# Side-chain swaps in a nanobody against an L7Ae-family protein

The surface covered by the nanobody consisted largely of loops, bordered by parts of helices and strands, and it combined acidic side chains, exposed backbone and nonpolar patches. It belonged to a ribosomal protein L7Ae/L30e/S12e/Gadd45 domain-containing protein from the FCB group of bacteria. All structures and binding effects described here were computed, not measured, and may be mistaken.

Target sequence: MSELDSEAASALASLVGIGCQSGDTVMGLSAVRRARELAFVFADAELAQGTLGELSRLRGSGTRVYRVTPLRLLTAAAGREDVLVVGIKPGSLADGIAKKM

Starting nanobody sequence: QVQLVESGGGLVQPGGSLRLSCAASGFTFSAYFQNWYRQVPGQGLEWVTSIYNKGLTFYADSVKGRFTVSRDNPKSTVSLQMNSLKPEDTGVYYCMAANADSEDDRHWGQGTQVTVSS

A model of the two together, with the target as the first chain:
């Protein structure tokens, strides 16, 4: 899976936070596993290798998967310094994130 | 039984130093990343620092350069060296262990008081 550097990750943080309020951002591994469809997954390198492999396989369904370390670069504004995975549902938020990448 | 026990708090003058320690038991220490939070009087809980089992460390801007977090996996301990302490560092410091692969698996210590005052 590709690495997203700190500068790029920081540039996306406000969009990720907007998604938390709108319900378009899902926080945490359990939420990502339950989601039916995701445009993006951002995963911290602290995750176990098997978990990172599982998330990387979502690319087979069209999900864009990136490693971001520390993940709090994306999630701190939402008050979630304790999660290692975040997902973005398809839609206008995901389109906006794609434009900034 | 899972336990996290903080120690090392106390009263110190501005510019002084303290070393906090957090002793963990009852879980596989290497499966968790370790965190320090603080509760400043009249404010909410504030993240201070994290240390990953894989070795990376991260700090809040307010403490960067002054605080150093470390972990000793064989002894199941995490430590926080606090230098150049300021009155705004006063608060109750909590360690928190979070499972890297399960957000619901988190453990908190009881807290230790740090007071920075003349």
């Amino acid at each position: 899976m590709s690495e997203l550097d700190s500068e790029a990750a920081s540039a996306l943080a406000s969009l990720v936070g907007i998604g938390c309020q709108s319900g378009d951002t899902v926080m945490g591994l359990s939420a990502v596993r339950r989601a039916r469809e995701l445009a993006f997954v951002f995963a911290d390198a602290e995750l176990a290798q098997g978990t990172l492999g599982e998330l990387s396989r979502l690319r087979g369904s069209g999900t864009r998967v990136y490693r971001v370390t520390p993940l709090r670069l994306l999630t701190a504004a939402a008050g979630r310094e304790d999660v290692l995975v975040v997902g973005i549902k398809p839609g206008s938020l995901a389109d906006g994130i794609a434009k900034k990448m | 039984q899972v336990q996290l026990v903080e120690s090392g708090g106390g009263l110190v003058q501005p510019g002084g130093s303290l070393r906090l320690s957090c002793a963990a038991s009852g879980f596989t220490f290497s499966a968790y990343f370790q965190n320090w939070y603080r509760q400043v009087p009249g404010q909410g809980l504030e993240w201070v620092t994290s240390i990953y089992n894989k070795g990376l460390t991260f700090y809040a801007d307010s403490v960067k350069g002054r605080f150093t977090v470390s972990r000793d996996n064989p002894k199941s301990t995490v430590s926080l060296q606090m230098n150049s302490l300021k009155p705004e560092d006063t608060g109750v410091y909590y360690c928190m262990a979070a499972n890297a692969d399960s957000e619901d698996d988190r453990h908190w210590g009881q807290g230790t008081q740090v007071t920075v005052s003349s």

Each variant was built on and compared with the incumbent, the best design up to that point. All swaps were in the binder.

## Phe33Ile and Ala100Ile

The variant combining Phe33Ile and Ala100Ile was predicted to be a far weaker binder than the starting design. In CDR1, Phe33 had rested against target Glu46, Asp82 and Leu84, while Ala100 in CDR3 touched target Glu46. No reliable binding arrangement emerged with the two branched side chains, and their effects could not be separated.

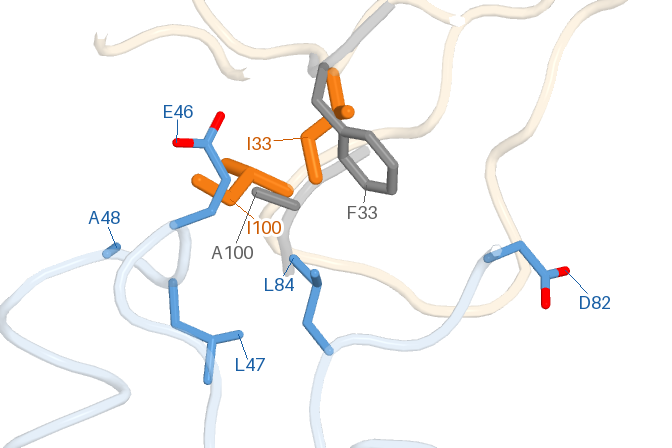
Phe33Ile and Ala100Ile are overlaid on the earlier pose, with old side chains in gray, new ones in orange, and target residues including Glu46, Asp82 and Leu84 in blue. Only one of the repeated predictions is pictured each time, with dashes for its possible hydrogen bonds; some don't hold up in repeat predictions, and the text doesn't count them.

## Ala98Leu

Modeling suggested that Ala98Leu greatly loosened binding relative to the incumbent. Ala98, in CDR3, had no persistent contact with the target, so no lost interaction of its own explained why the leucine variant could not be placed with confidence.

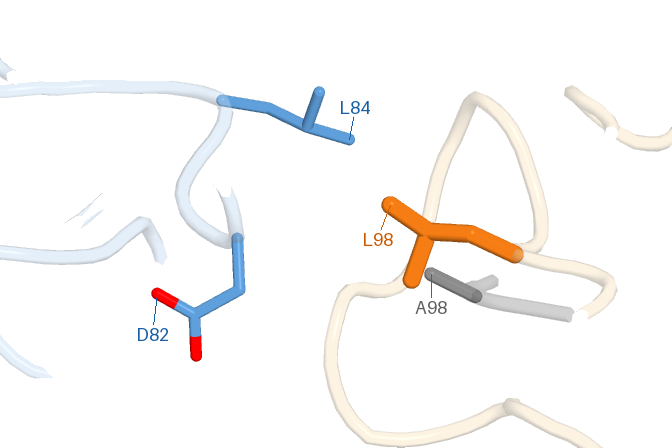
Ala98Leu is shown beside target Asp82 and Leu84.

## Phe33Ile and Lys54Ser

The computed effect of Phe33Ile with Lys54Ser was to reduce binding sharply. Lys54, in CDR2, had lain against target Glu46 and hydrogen-bonded to the backbone of target Ala45 and Leu47. The variant had no well-defined placement. Serine probably lacked lysine's reach, although losing the ring of binder Phe33 might have sufficed.

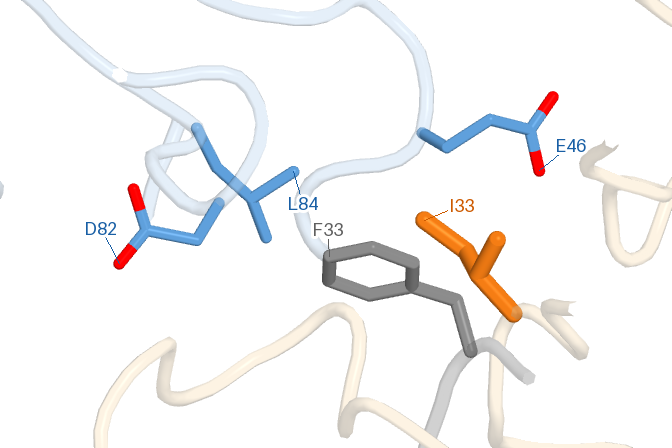
Phe33Ile is shown with target Glu46, Asp82 and Leu84.

## Phe33Leu and Glu103Leu

With Phe33Leu and Glu103Leu, the nanobody was expected to be a much weaker binder. Glu103, in CDR3, had touched target Gly28 and hydrogen-bonded to the backbone of target Leu29 and Ser30. A leucine side chain cannot make such bonds, which may explain the lack of a convincing complex, but either swap could have been responsible.

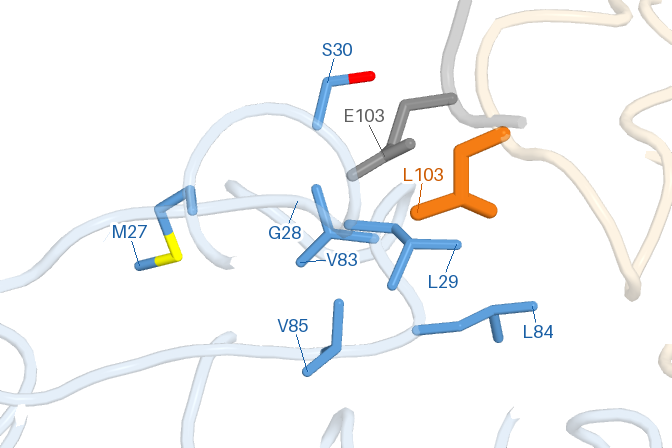
Glu103Leu is shown near target Gly28, Leu29, Ser30 and Leu84.

## Ala100Ile

The model indicated that Ala100Ile alone loosened binding severely. Alanine's methyl group had fitted against target Glu46, whereas the isoleucine variant found no dependable fit. The site plausibly had little room for a larger, β-branched residue.

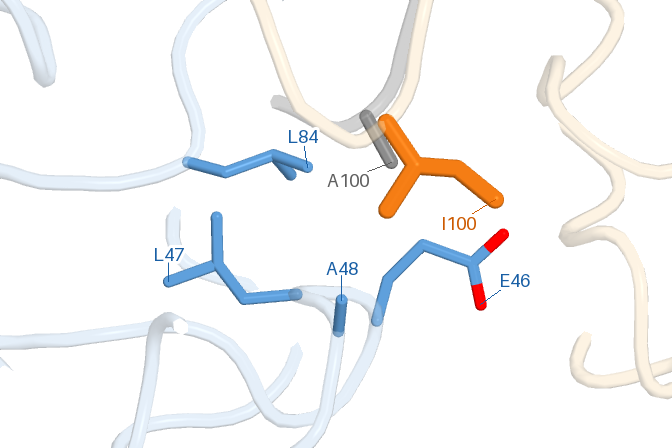
Ala100Ile is overlaid on the earlier pose beside target Glu46, Leu47, Ala48 and Leu84.

## Asp101Tyr

What Asp101Tyr did was to cut predicted binding substantially. Asp101, in CDR3, had hydrogen-bonded to target Thr51 and the backbone of target Ala48. Tyrosine left the binding geometry uncertain, perhaps because its large ring could not replace a compact acceptor so near the backbone. The starting design remained the incumbent.

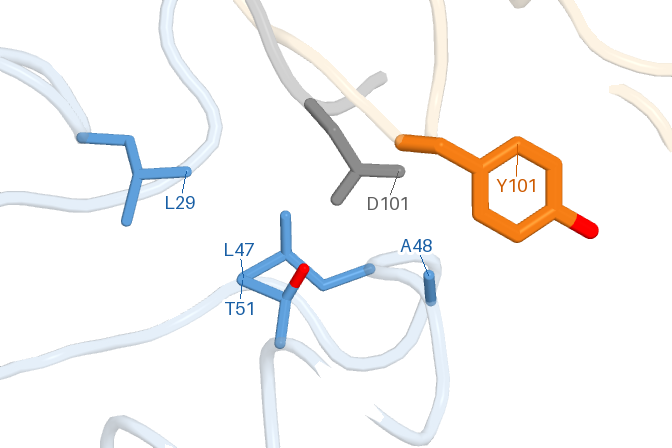
Asp101Tyr is shown with target Leu29, Leu47, Ala48 and Thr51.

## Glu103Asp and Arg106Lys

The variant carrying Glu103Asp and Arg106Lys was predicted to be a stronger binder than the incumbent. Asp103 kept glutamate's contact with target Gly28 and its bonds to the backbone of Leu29 and Ser30, while adding packing against Leu29 and a further hydrogen bond to Ser30. Lys106, also in CDR3, preserved arginine's packing and salt bridge with target Asp82.

The shorter acid may have fitted this stretch more closely, although neither swap was tested alone. Both were carried forward.

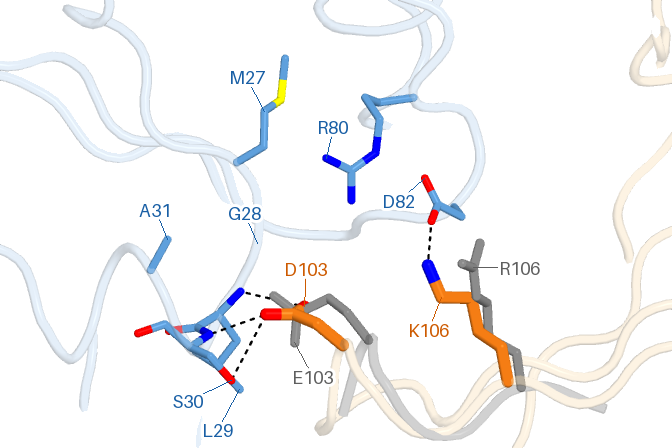
Glu103Asp and Arg106Lys are shown with target Gly28, Leu29, Ser30 and Asp82.

## Asp101Phe

Modeling suggested that Asp101Phe greatly loosened binding relative to the new incumbent. Aspartate had nestled against target Ala48, bonding to its backbone and to target Thr51. Phenylalanine offers no polar side-chain group and, like tyrosine, gave no trustworthy complex, which pointed to a preference for a small polar residue.

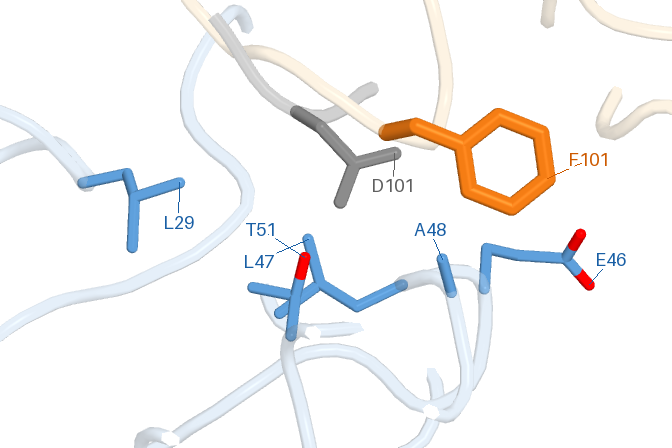
Asp101Phe is shown near target Leu47, Ala48 and Thr51.

## Phe33Ile

The effect of Phe33Ile by itself was a large reduction in computed binding. Isoleucine touched target Glu46 and Leu84, just as phenylalanine did in the incumbent, so the contacts did not explain the loss. A flat ring may have covered those side chains more fully.

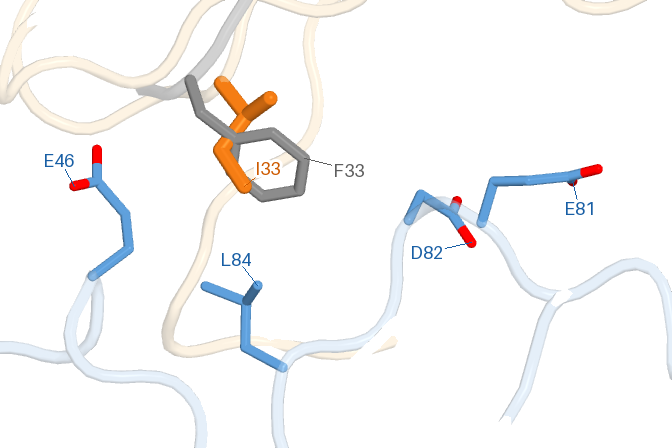
Phe33Ile is shown with target Glu46, Glu81, Asp82 and Leu84.

## Tyr52Asn

Tyr52Asn was expected to make a far weaker binder. In CDR2, Tyr52 had lain against target Asp44 and Glu46 and hydrogen-bonded to Asp44. The variant could not be positioned reliably; asparagine can donate hydrogen bonds, but was probably too short to span the same gap.

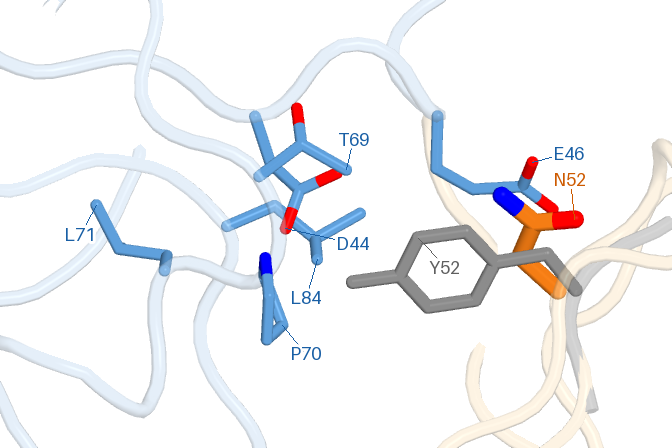
Tyr52Asn is overlaid on the earlier pose near target Asp44, Glu46 and Pro70.

## Tyr52Phe

The model indicated that Tyr52Phe loosened binding sharply. The swap kept the ring and removed only the hydroxyl, yet no well-defined complex remained. This implicated the hydrogen bond to target Asp44 as a major part of tyrosine's contribution.

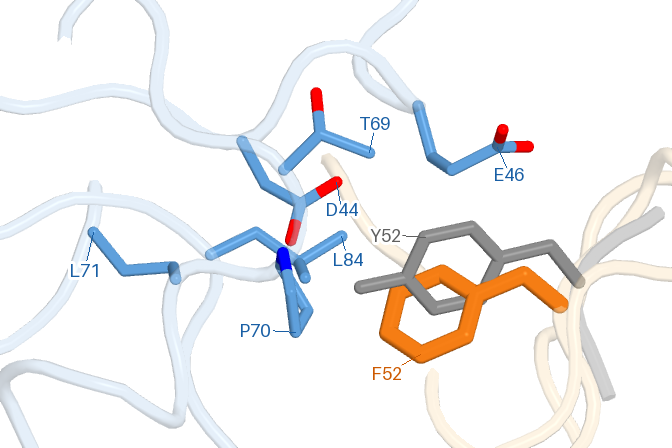
Tyr52Phe is shown beside target Asp44, Glu46 and Thr69.

## Tyr52Arg

What Tyr52Arg did was to lower predicted binding steeply. Although tyrosine's partners, target Asp44 and Glu46, were both acidic, a positive charge yielded no convincing arrangement. The long, flexible arginine presumably failed to reproduce the geometry of the ring and hydroxyl.

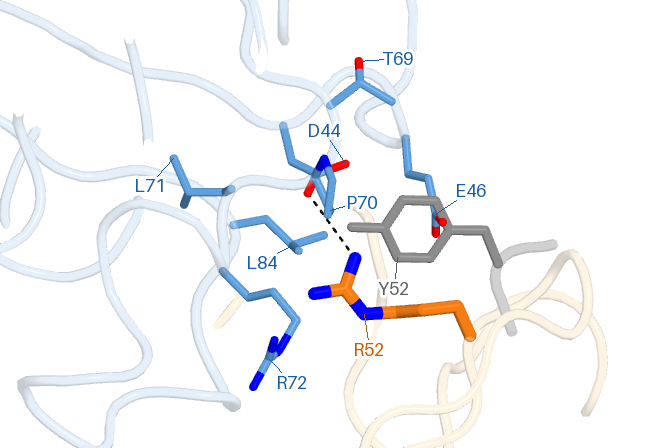
Tyr52Arg is shown with target Asp44, Glu46 and Arg72.

## Tyr52Leu

The Tyr52Leu variant was computed to be a much weaker binder. Leucine could not retain the hydrogen bond to target Asp44, and the nanobody's placement became uncertain. Together, the swaps at this position suggested a need for a donor held at the tip of a rigid ring.

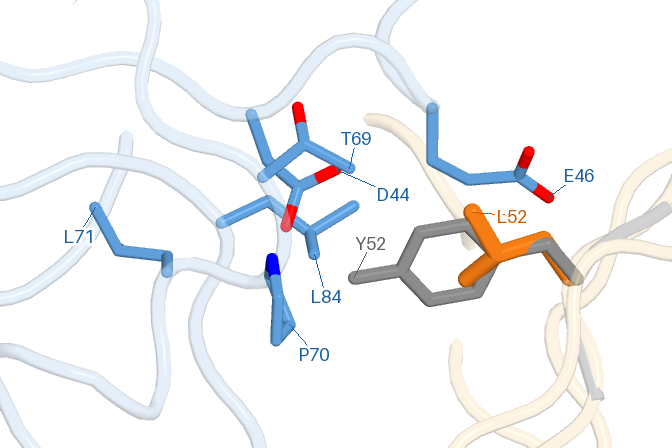
Tyr52Leu is overlaid on the earlier pose near target Asp44, Glu46 and Leu71.

## Ala98Leu in the Asp103 and Lys106 background

The modeled complex suggested that Ala98Leu tightened binding relative to this incumbent. Where alanine had made no lasting contact, leucine reached target Leu84, plausibly burying nonpolar surface.

Other contacts shifted as well. Binder Lys54 gained a salt bridge to target Glu46, binder Leu56 settled against that same glutamate, and binder Ala100 formed a backbone-to-backbone hydrogen bond with target Ala48. The backbones of binder Asn53 and Lys54 lost their bonds to target Glu46, and Lys54 released the backbone of target Ala45.

The same swap had fared very poorly in the starting design, so its value apparently depended on Asp103, Lys106 or both. Leu98 was carried forward.

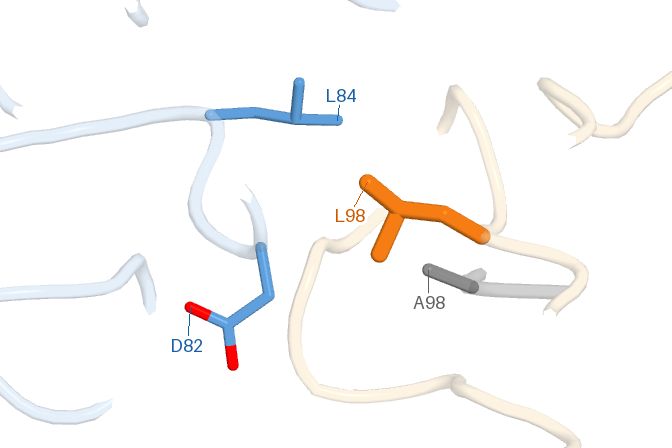
Ala98Leu is shown with target Asp82 and Leu84.

## Ala100Ile and Ser102Asp

The joint effect of Ala100Ile and Ser102Asp was to reduce predicted binding. Ile100 kept the backbone bond to target Ala48, and Asp102, like serine, only grazed target Leu29. Binder Leu98 gained contact with target Asp82, but binder Leu56 parted from target Glu46, and the backbone of binder Asp101 lost its bond to target Thr51. Added bulk or charge in CDR3 may have shifted the fit, and neither swap was retained.

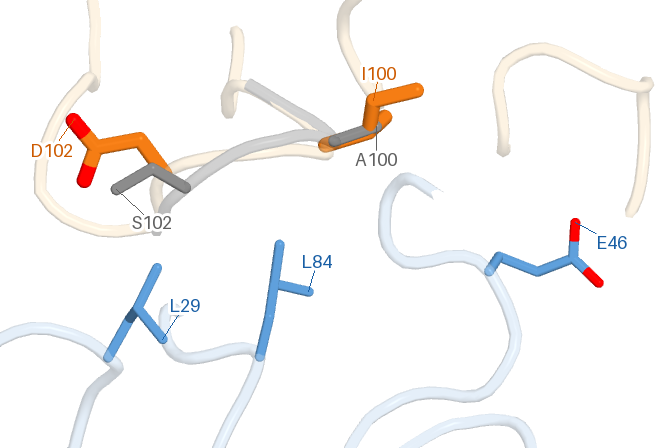
Ala100Ile and Ser102Asp are shown with target Leu29, Glu46 and Leu84.

## Asn99Ser

As a variant of the incumbent, Asn99Ser was predicted to be a stronger binder. Both residues at this CDR3 position merely brushed target Leu84, and binder Asp101 lost a hydrogen bond to target Thr51, so the contacts did not account for the gain. The smaller serine may have eased the loop's conformation, and it was kept.

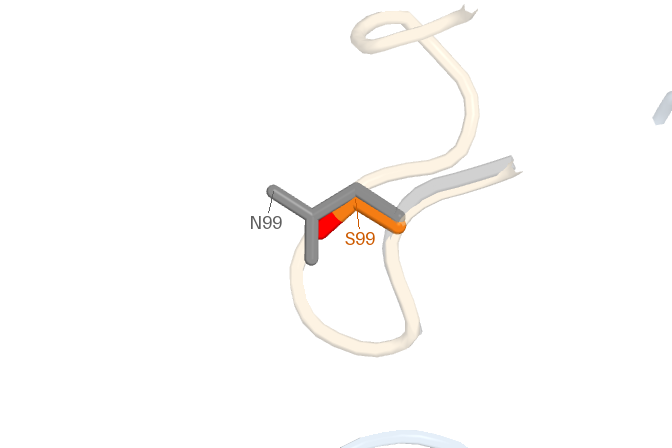
Asn99Ser is shown with no target residue near enough to be drawn.

## The resulting design

The best design overall carried Ala98Leu, Asn99Ser, Glu103Asp and Arg106Lys. It was predicted to bind far better than the starting nanobody, through a confidently modeled interface.

Final nanobody sequence: QVQLVESGGGLVQPGGSLRLSCAASGFTFSAYFQNWYRQVPGQGLEWVTSIYNKGLTFYADSVKGRFTVSRDNPKSTVSLQMNSLKPEDTGVYYCMALSADSDDDKHWGQGTQVTVSS

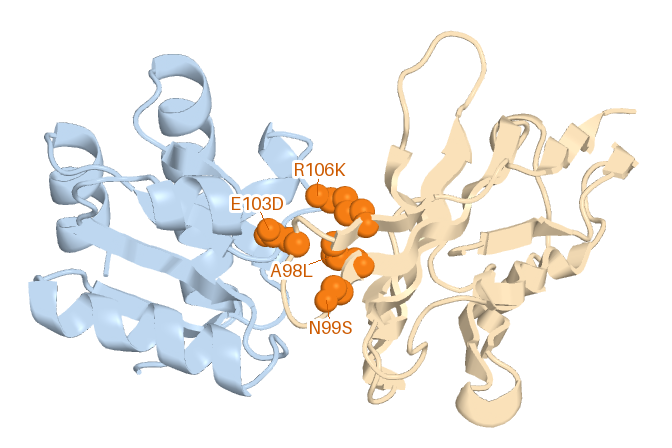
The whole final complex is shown with the target in pale blue, the binder in pale orange and the changed side chains as orange spheres.

## What the target wants from a binder

The predictions favored aromatic residues around target Glu46: binder Phe33, which also covered target Leu84, and binder Tyr52, which hydrogen-bonded to target Asp44. Binder positions that were never varied extended the interface, with Leu56 on target Glu46, Phe58 on target Pro70, Trp47 against target Arg72 and Glu81, and Ser50 bonded to that arginine.

In CDR3, they favored compact residues near the target's backbone. Binder Ala100 and Asp101 bonded through their own backbones to target Ala48 and Thr51, respectively. Binder Asp103 ultimately engaged the backbone of target Leu29, Leu84 and Val85, while binder Asp104 bonded to target Ser30 and Lys106 supplied a positive partner for target Asp82. With Asp103 and Lys106 present, leucine was preferred at binder position 98, and then serine at 99.

The predictions argued against replacing binder Tyr52, even with phenylalanine, against isoleucine at positions 33 and 100, and against aromatic rings at 101. Added hydrophobic bulk was favored only at position 98, beside target Leu84, and only after other residues in that binder loop had changed.